Designing a minibinder against a bacterial MarR family transcriptional regulator

The target is a MarR family transcriptional regulator with this sequence: MNQNIIPTECPYYLISRVSLTVAAALKTDLTAADLEHVKPAYLGVLMALWLEEGLKTNELGRRSGLEPSTMTGLLDRMERDGFLIRRADPEDRRAQLIELTDLGRGIRREVTEVVTKTIARMFAGIPETDLAHLKETLRAVLANQPAKGES

The starting minibinder has this sequence: MSEESRRQAELAREARDARIRVFRKAKVDPAEAERKVESFERKADRARKSGDREQFFDFMAASLGALEQLGKQRGLDVSDELRSARRRLRRLRR

Structure prediction before any mutation:
């Protein structure tokens, strides 16, 4: 058997390409709605905060589907861009609580509408049973990763 | 015009006046005027005219927040310029 990886046949490369393609579509559609300052990378954090503000960084990462290692830089950029602030937790001096700004709160409905339409378009024509199987398969891949620091 | 729509229009005018003051303080180049703030203002006006109360307040909040961010990016505190509009927004939204 040929041991070379053929990109169009490898699930990893397909997943990566789909992720980049959907992010590009989100960027295009947000720009068309005069929301270009909302980067696709911010959406997971925004959606988690729209459901619950005042989360600690690790809980926010978990709810956003993001690894802790990416959270610090992402939150720095989002705070710089004016969507959120970090404040000290009065109950835990080592923790910061993440809150939305007026800008971050005020864009919720319009951003949600754009994202919902974009995702519906990008996944159009795929039967719900196939989407359900896709999600199960992707979760199984994620479950194969050993938790860092357990060894 | 309904009483609520009239009060919303008054808030929108106050927010636009605050924008003018912030742009003057920040010395915003007219050729590079902040389109984000003006876009939120137009969206708020459409929401008011269509009777979408919560969307109107969301876009007003976003416009004022964008003005505050513009000031921060230039090292300016524009709290005084925004105070009256923010107080009116909070009162009317209740």
């Amino acid at each position: 058997m040929n041991q070379n990886i053929i990109p169009t046949e490898c699930p990893y490369y397909l997943i990566s390409r789909v992720s980049l393609t959907v992010a590009a579509a989100l960027k295009t559609d947000l720009t068309a709605a005069d929301l270009e300052h909302v980067k696709p990378a911010y959406l997971g954090v925004l959606m988690a905060l729209w459901l619950e503000e005042g989360l600690k960084t690790n809980e926010l990462g978990r709810r956003s589907g993001l690894e802790p290692s990416t959270m610090t830089g992402l939150l720095d950029r989002m705070e710089r861009d004016g969507f959120l602030i970090r404040r000290a937790d009065p109950e835990d001096r080592r923790a910061q609580l993440i809150e939305l700004t007026d800008l971050g709160r005020g864009i919720r409905r319009e951003v949600t509408e754009v994202v919902t339409k974009t995702i519906a378009r990008m996944f159009a024509g795929i039967p719900e049973t196939d989407l359900a199987h896709l999600k199960e398969t992707l979760r199984a891949v994620l479950a194969n990763q050993p938790a860092k620091g357990e060894s | 015009m309904s009483e609520e729509s009239r009060r919303q229009a008054e808030l929108a005018r106050e927010a636009r006046d605050a924008r003018i003051r912030v742009f003057r303080k920040a010395k915003v180049d007219p050729a590079e005027a902040e389109r984000k703030v003006e876009s939120f203002e137009r969206k708020a006006d459409r929401a008011r005219k269509s009777g979408d109360r919560e969307q109107f307040f969301d876009f007003m909040a976003a416009s004022l927040g964008a003005l505050e961010q513009l000031g921060k990016q230039r090292g300016l505190d524009v709290s005084d310029e925004l105070r009256s509009a923010r107080r009116r927004l909070r009162r009317l939204r209740r």

Every structure and binding outcome here is a computer prediction, and none has been measured.

In the first round, do D58Y and R86M help or hurt the starting binder? They hurt predicted binding badly. Binder D58, on helix 3, rests against target G106, and binder R86, on helix 4, forms a salt bridge with target D102. The variant has no reliable placement on the target. Tyrosine may be too bulky beside G106, and methionine cannot pair with an acid, but the two effects cannot be separated. The starting design remains the current lead.

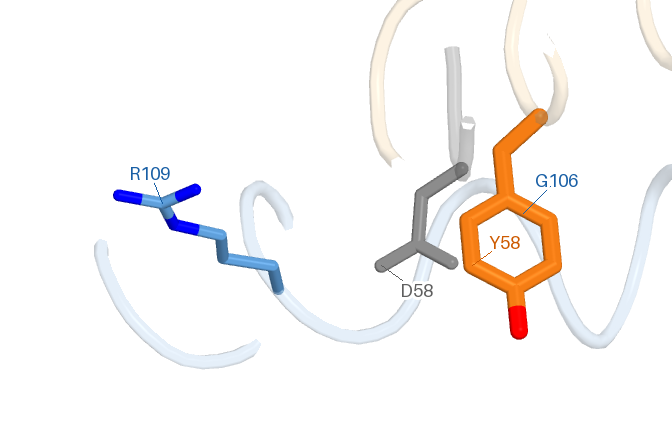
D58Y is shown near target G106 and R109, with the old side chain in gray, the new one in orange and target residues in blue. Each close-up shows one of several predicted models, with close polar atoms joined by dashes; some don't hold up in repeat predictions, and the text doesn't count them.

If I only have budget for variants that improve binding, does G65A with A66L qualify? It qualifies; predicted binding goes up. On binder helix 3, G65 only grazes target D102 and L103, whereas A65 sits against both. L66, like the alanine before it, just brushes L103. Nearby, binder A61 meets target D102, binder A62 moves from target G106 to L103, and R86 loses its salt bridge. The added methyl at 65 may fill a small gap and steady the helix, though neither replacement is tested alone. Both enter the current lead.

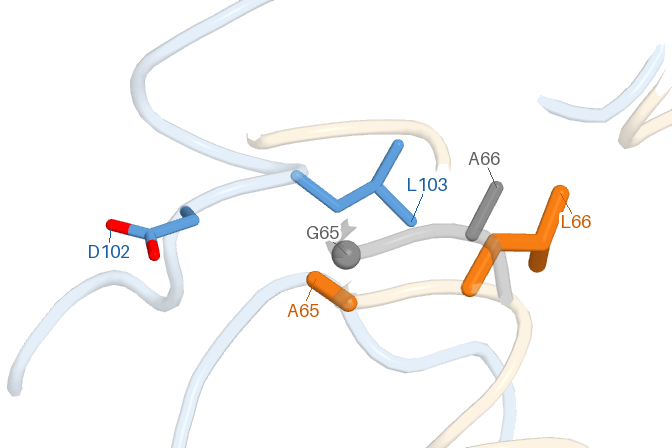
G65A and A66L are shown with target D102 and L103.

What is the effect of D58N, F59H and A61R on predicted binding? Negative, and strongly so. In the current lead, these helix 3 residues lie against target G106, E110 and D102, respectively. Afterward, no dependable binding arrangement emerges. The round removes a charge, makes a ring more polar and puts a long side chain where a methyl fits, and any of these could be responsible. None is kept.

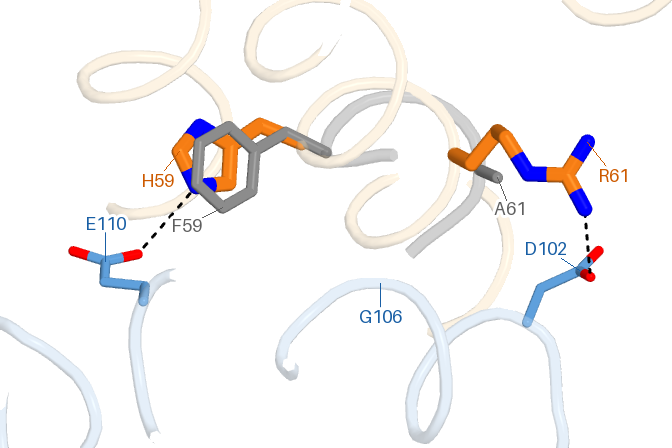
F59H and A61R are shown with target D102, G106 and E110.

Do K43D, F59Y and A61G help or hurt? They hurt severely in the prediction, leaving the binder's position uncertain. Binder K43, on helix 2, hydrogen bonds to the backbone of target A33, touches D34 and forms a salt bridge with E110. Aspartate would put a negative charge between those target acids, a plausible source of repulsion. The binder also gains a hydroxyl near target E110 and loses the methyl that meets target D102, so the blame may be shared. The current lead stands.

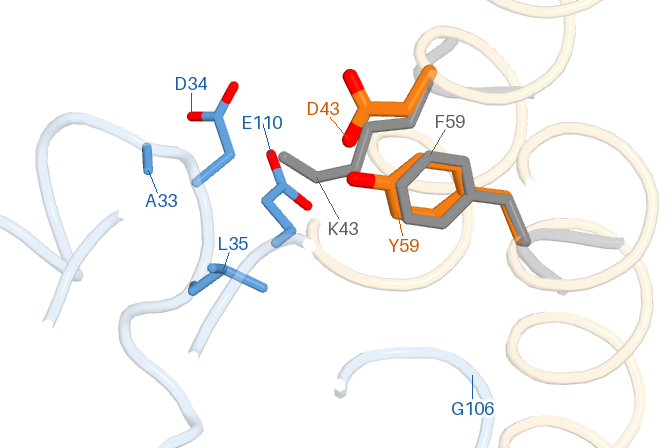
K43D and F59Y are laid onto the earlier design's pose, near target A33, D34 and E110.

Does D52K with A61L earn a place in a budget reserved for improvements? It doesn't; predicted binding goes down. D52, in a binder loop, forms a salt bridge with target R109, while K52 finds no lasting partner. L61 lies against target D102, as alanine does. Binder L66 gains contact with target L103 and binder R90 pairs with target D102, but these gains may not repay the lost attraction to R109. Both replacements are dropped.

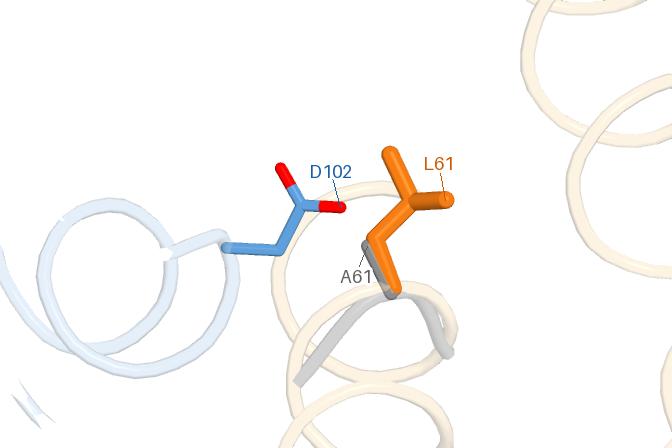
A61L is shown beside target D102.

How do K36R and K43P affect predicted binding? Negatively, by a wide margin. On helix 2, binder K36 leans on target H37, and binder K43 reaches target A33, D34 and E110. The variant yields no trustworthy complex. Arginine preserves the charge at 36, but proline removes the charge at 43 and tends to disrupt a helix, making it the likelier cause on chemical grounds. The current lead is unchanged.

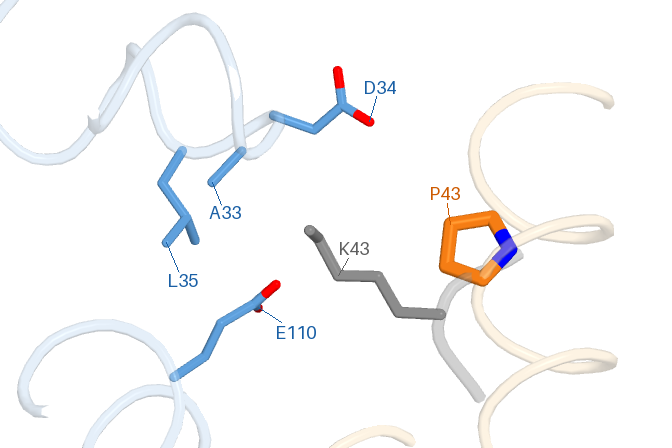
K43P is laid onto the earlier design's pose, near target A33, D34 and E110.

Does combining D52W with A65K help or hurt? It greatly hurts predicted binding, and the binder has no clear position on the target. Tryptophan cannot reproduce the loop's salt bridge to target R109. Lysine at 65 might seem a good partner for target D102, but it is much longer than the alanine tucked against D102 and L103, so crowding is possible too. Neither replacement goes forward.

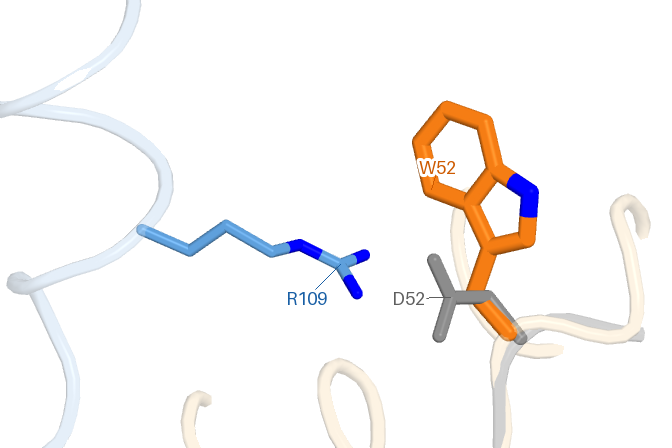
D52W is laid onto the earlier design's pose, beside target R109.

With funds only for better binders, should I take F40M, A65M and L66K? No; predicted binding falls sharply. Binder F40, on helix 2, contacts target H37, L103 and I107, and binder A65 and L66 also lie by L103. The variant cannot be placed with confidence. A flexible chain replacing the ring, extra bulk at 65 and a charge at 66 could each disturb this largely nonpolar patch. The current lead stays.

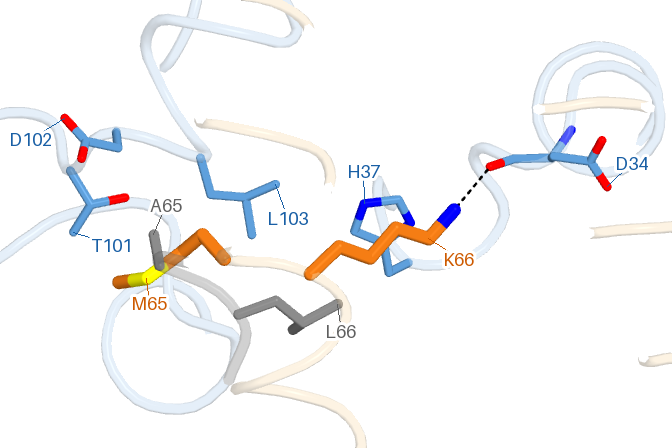
A65M and L66K are shown with target residues including H37, D102 and L103.

What is the verdict on D52E with Q55R? Negative, with a large predicted loss. In the current lead, binder D52 forms a salt bridge with target R109, and binder Q55, on helix 3, hydrogen bonds to the same arginine. E52 makes no consistent contact, and R55 pairs with target E110 and E113 instead. Giving up R109 appears to cost more than the new salt bridges return, and keeping an acid at 52 is not enough in this combination. The pair is set aside.

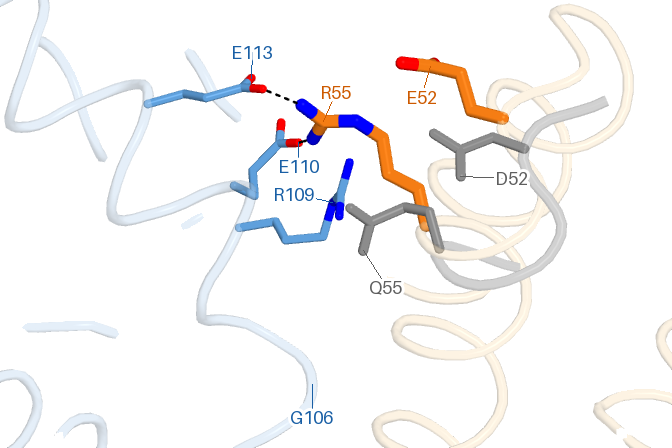
Q55R and D52E are shown with target R109, E110 and E113.

Do D52N and F59D help or hurt? They hurt computed binding a great deal. Neutral N52 lets go of target R109, and D59 pairs with that arginine in place of the phenylalanine's contact with target E110. The whole binder shifts: its K36 gains salt bridges to target D34 and E36, while its F40 leaves target L103 and I107. Moving the acid from 52 to 59 seems a poor substitute for having both the loop aspartate and the ring. The current lead keeps both.

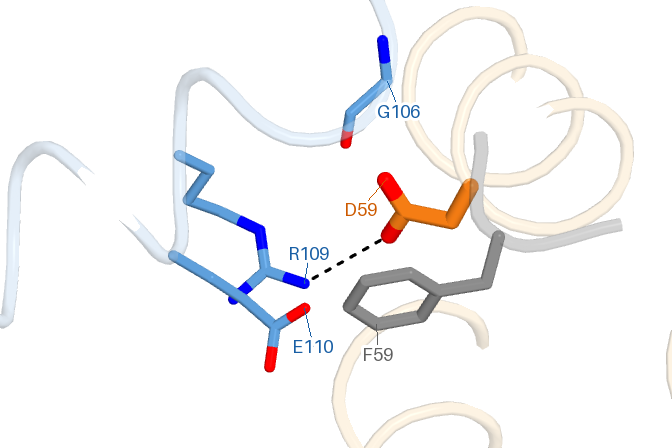
F59D is shown with target G106, R109 and E110.

Would K36S with D52R qualify for my improvements-only budget? It wouldn't; expected binding drops steeply, and no convincing bound arrangement remains. Serine is probably too short to replace the contact between binder K36 and target H37. Arginine at 52 sets a positive charge near target R109, where aspartate supplies attraction, echoing the earlier lysine at this position. Neither replacement is adopted.

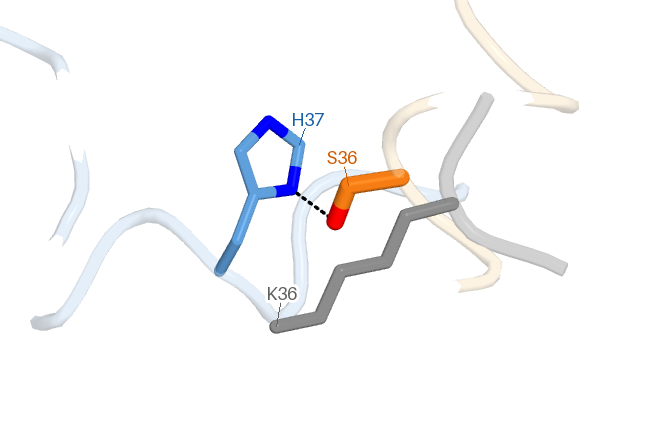
K36S is shown beside target H37.

What is the effect of K43V with F59Y? Negative: predicted binding is far weaker, and the binder's placement is unresolved. Valine can offer neither lysine's hydrogen bond to target A33 nor its salt bridge to target E110. Tyrosine adds a hydroxyl to the ring resting on E110. Both rounds containing F59Y also remove the positive charge at 43, so tyrosine's own effect is unknown. The current lead holds.

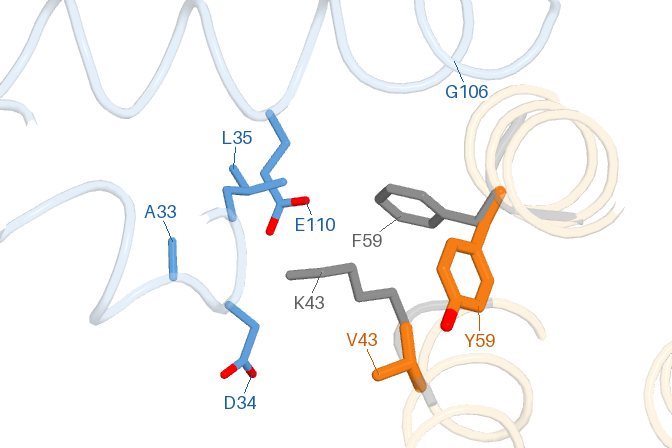
K43V and F59Y are laid onto the earlier design's pose, near target A33, D34 and E110.

Do Q55H and A62S help or hurt? They help predicted binding. On helix 3, H55 stays against target R109, though without glutamine's hydrogen bond. Where A62 simply touches target L103, S62 hydrogen bonds to its backbone and rests on target G106. A small hydroxyl may suit this spot because the target's glycine leaves room to approach the main chain.

Helix 2 changes its contacts too: binder K36 pairs with target D34 and E36, and binder F40 leaves target L103 and I107. Those same changes accompany D52N with F59D, so they do not explain the gain alone. H55 and S62 join the current lead together, with no way to divide the credit.

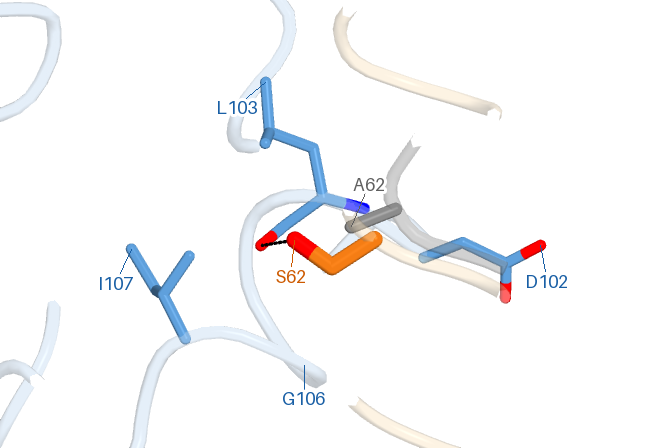
A62S is shown with target D102, L103, G106 and I107.

If I pay only for gains, do R46D, S62A and Q73K make the cut? They don't; modelled binding goes far down, with no credible complex. Binder R46, on helix 2, forms a salt bridge with target E113, which aspartate would probably repel. S62A removes the hydrogen bond to target L103, and Q73K alters a helix 3 residue that only skims target D81. Earlier leads tolerate A62, so the charge reversal is a reasonable but unproven suspect. All are discarded.

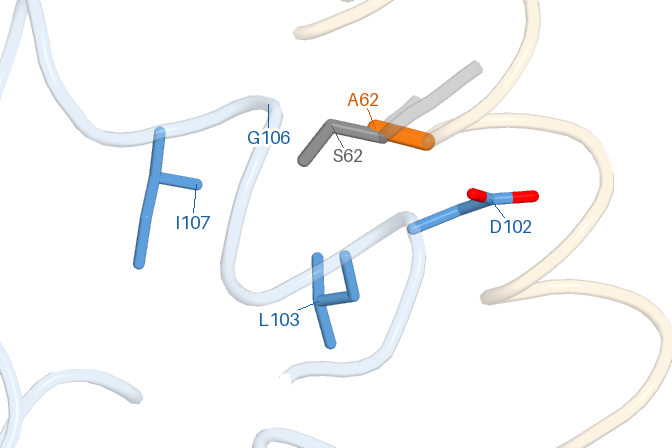
S62A is shown with target D102, L103, G106 and I107.

What is the predicted effect of K43R, D58E and S63Q? Positive. R43 retains the salt bridge to target E110 but gives up lysine's hydrogen bond to target A33. On helix 3, E58 lightly brushes target R105 as well as the G106 that D58 grazes, and position 63 has no regular target contact before or after. Binder S62 now rests against target L103 without its hydrogen bond. These contacts do not readily explain the improvement. All three replacements pass into the current lead.

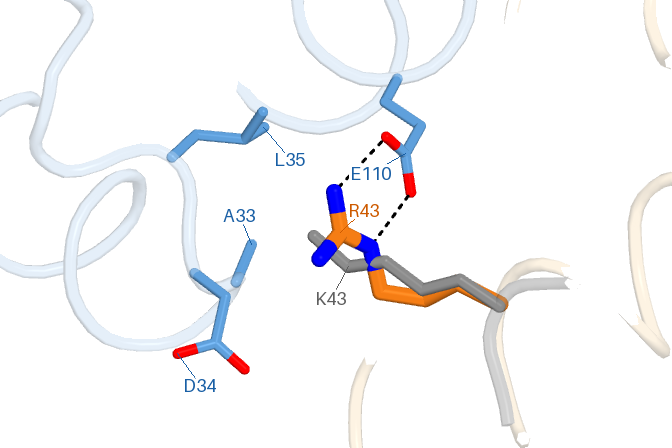
K43R is shown with target A33, D34, L35 and E110.

Do K36T, R43L and Q69S help or hurt? They hurt heavily in the prediction, and the binder has no well-defined seat. In the current lead, binder K36 pairs with target D34 and E36, and binder R43 with target E110. Binder Q69, on helix 3, hydrogen bonds to the backbone of target R80 and touches D81. The replacements are all shorter and uncharged, so they probably forfeit several polar anchors at once. None is retained.

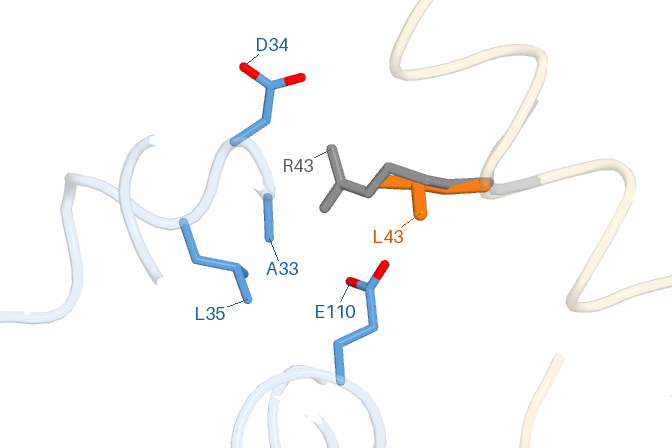
R43L is laid onto the earlier design's pose, near target A33, D34 and E110.

Does R43K with L66G merit a share of my budget for better binders? It doesn't; predicted binding declines. K43 keeps the salt bridge to target E110 and recovers the hydrogen bond to target A33. In the current lead, however, binder L66 nestles against target H37 and L103, whereas G66 scarcely reaches L103. Binder F59 also loses contact with target E110. Since lysine serves in earlier leads, lost leucine packing or a looser helix is a plausible cause, though the return to lysine may contribute. R43 and L66 stay.

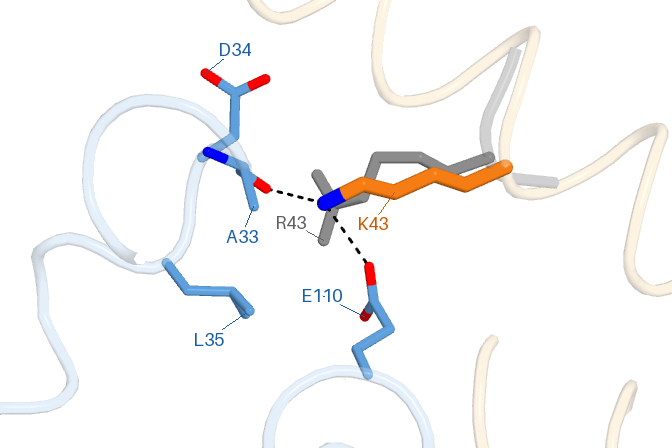
R43K is shown with target A33, D34, L35 and E110.

What verdict describes the effect of H55Y with F59R? Negative, and the predicted drop is large. Y55 lies against target R109, as histidine does. R59 keeps phenylalanine's contact with target E110 and adds a salt bridge, but binder R43 loses its own bridge to E110, and binder K36 loses its bridge to target D34. The arginines at 43 and 59 may compete for the same acid, although a cost from tyrosine cannot be excluded. The current lead is retained.

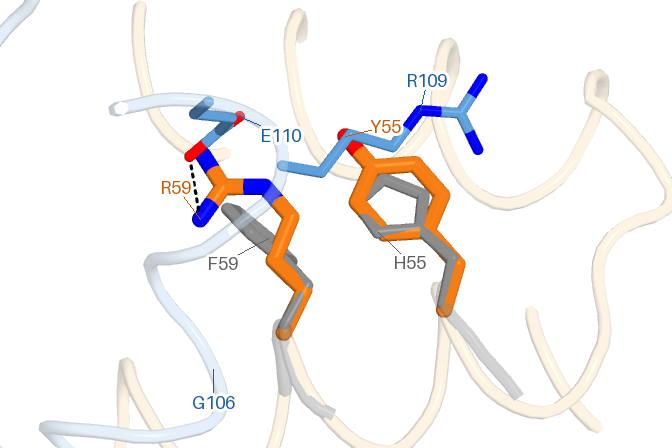
F59R and H55Y are shown with target G106, R109 and E110.

Which design comes out best overall? It is the one carrying K43R, Q55H, D58E, A62S, S63Q, G65A and A66L. It is predicted to bind far better than the start, and its interface is modelled with confidence.

Its sequence is: MSEESRRQAELAREARDARIRVFRKAKVDPAEAERKVESFERRADRARKSGDREHFFEFMASQLALLEQLGKQRGLDVSDELRSARRRLRRLRR

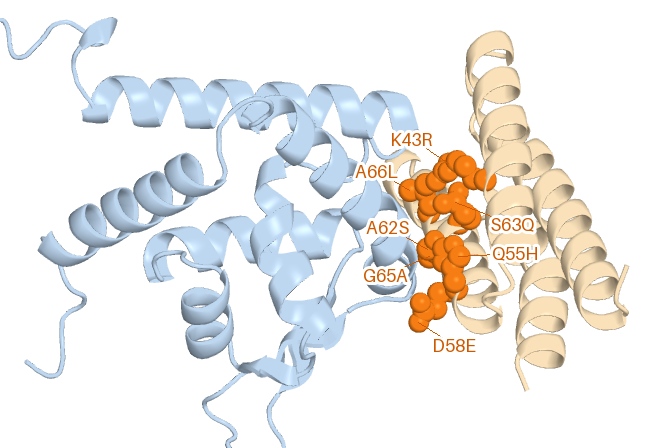
The final complex shows the target in pale blue and the binder in pale orange, with side chains that differ from the start as orange spheres.

So what does this target want from a binder? The predictions favor positive side chains on binder helix 2 facing the target's acids: R35 with target D34, K36 with target D34 and E36, and arginine or lysine at 43 with target E110. Binder S39 adds a hydrogen bond to D34. Target R109 is best served by aspartate at binder position 52, with H55 alongside. Every variant that replaces D52 is predicted to bind worse, although each also carries another replacement.

Along binder helix 3, the predictions favor small residues, A61, S62 and A65, against the target surface formed by D102, L103 and G106. Larger binder residues flank them: the F59 ring on target E110, nonpolar L66 on target H37 and L103, and the Q69 amide reaching the backbone of target R80.

What is best avoided? The predictions disfavor variants that remove positive charge from helix 2 or put proline in it, place long side chains at 61 or 65, exchange F59 for something more polar, or put glycine or lysine at 66. These lessons are inferred from combined replacements. A new salt bridge is also no assurance of a predicted gain, especially when an existing one is lost along the way.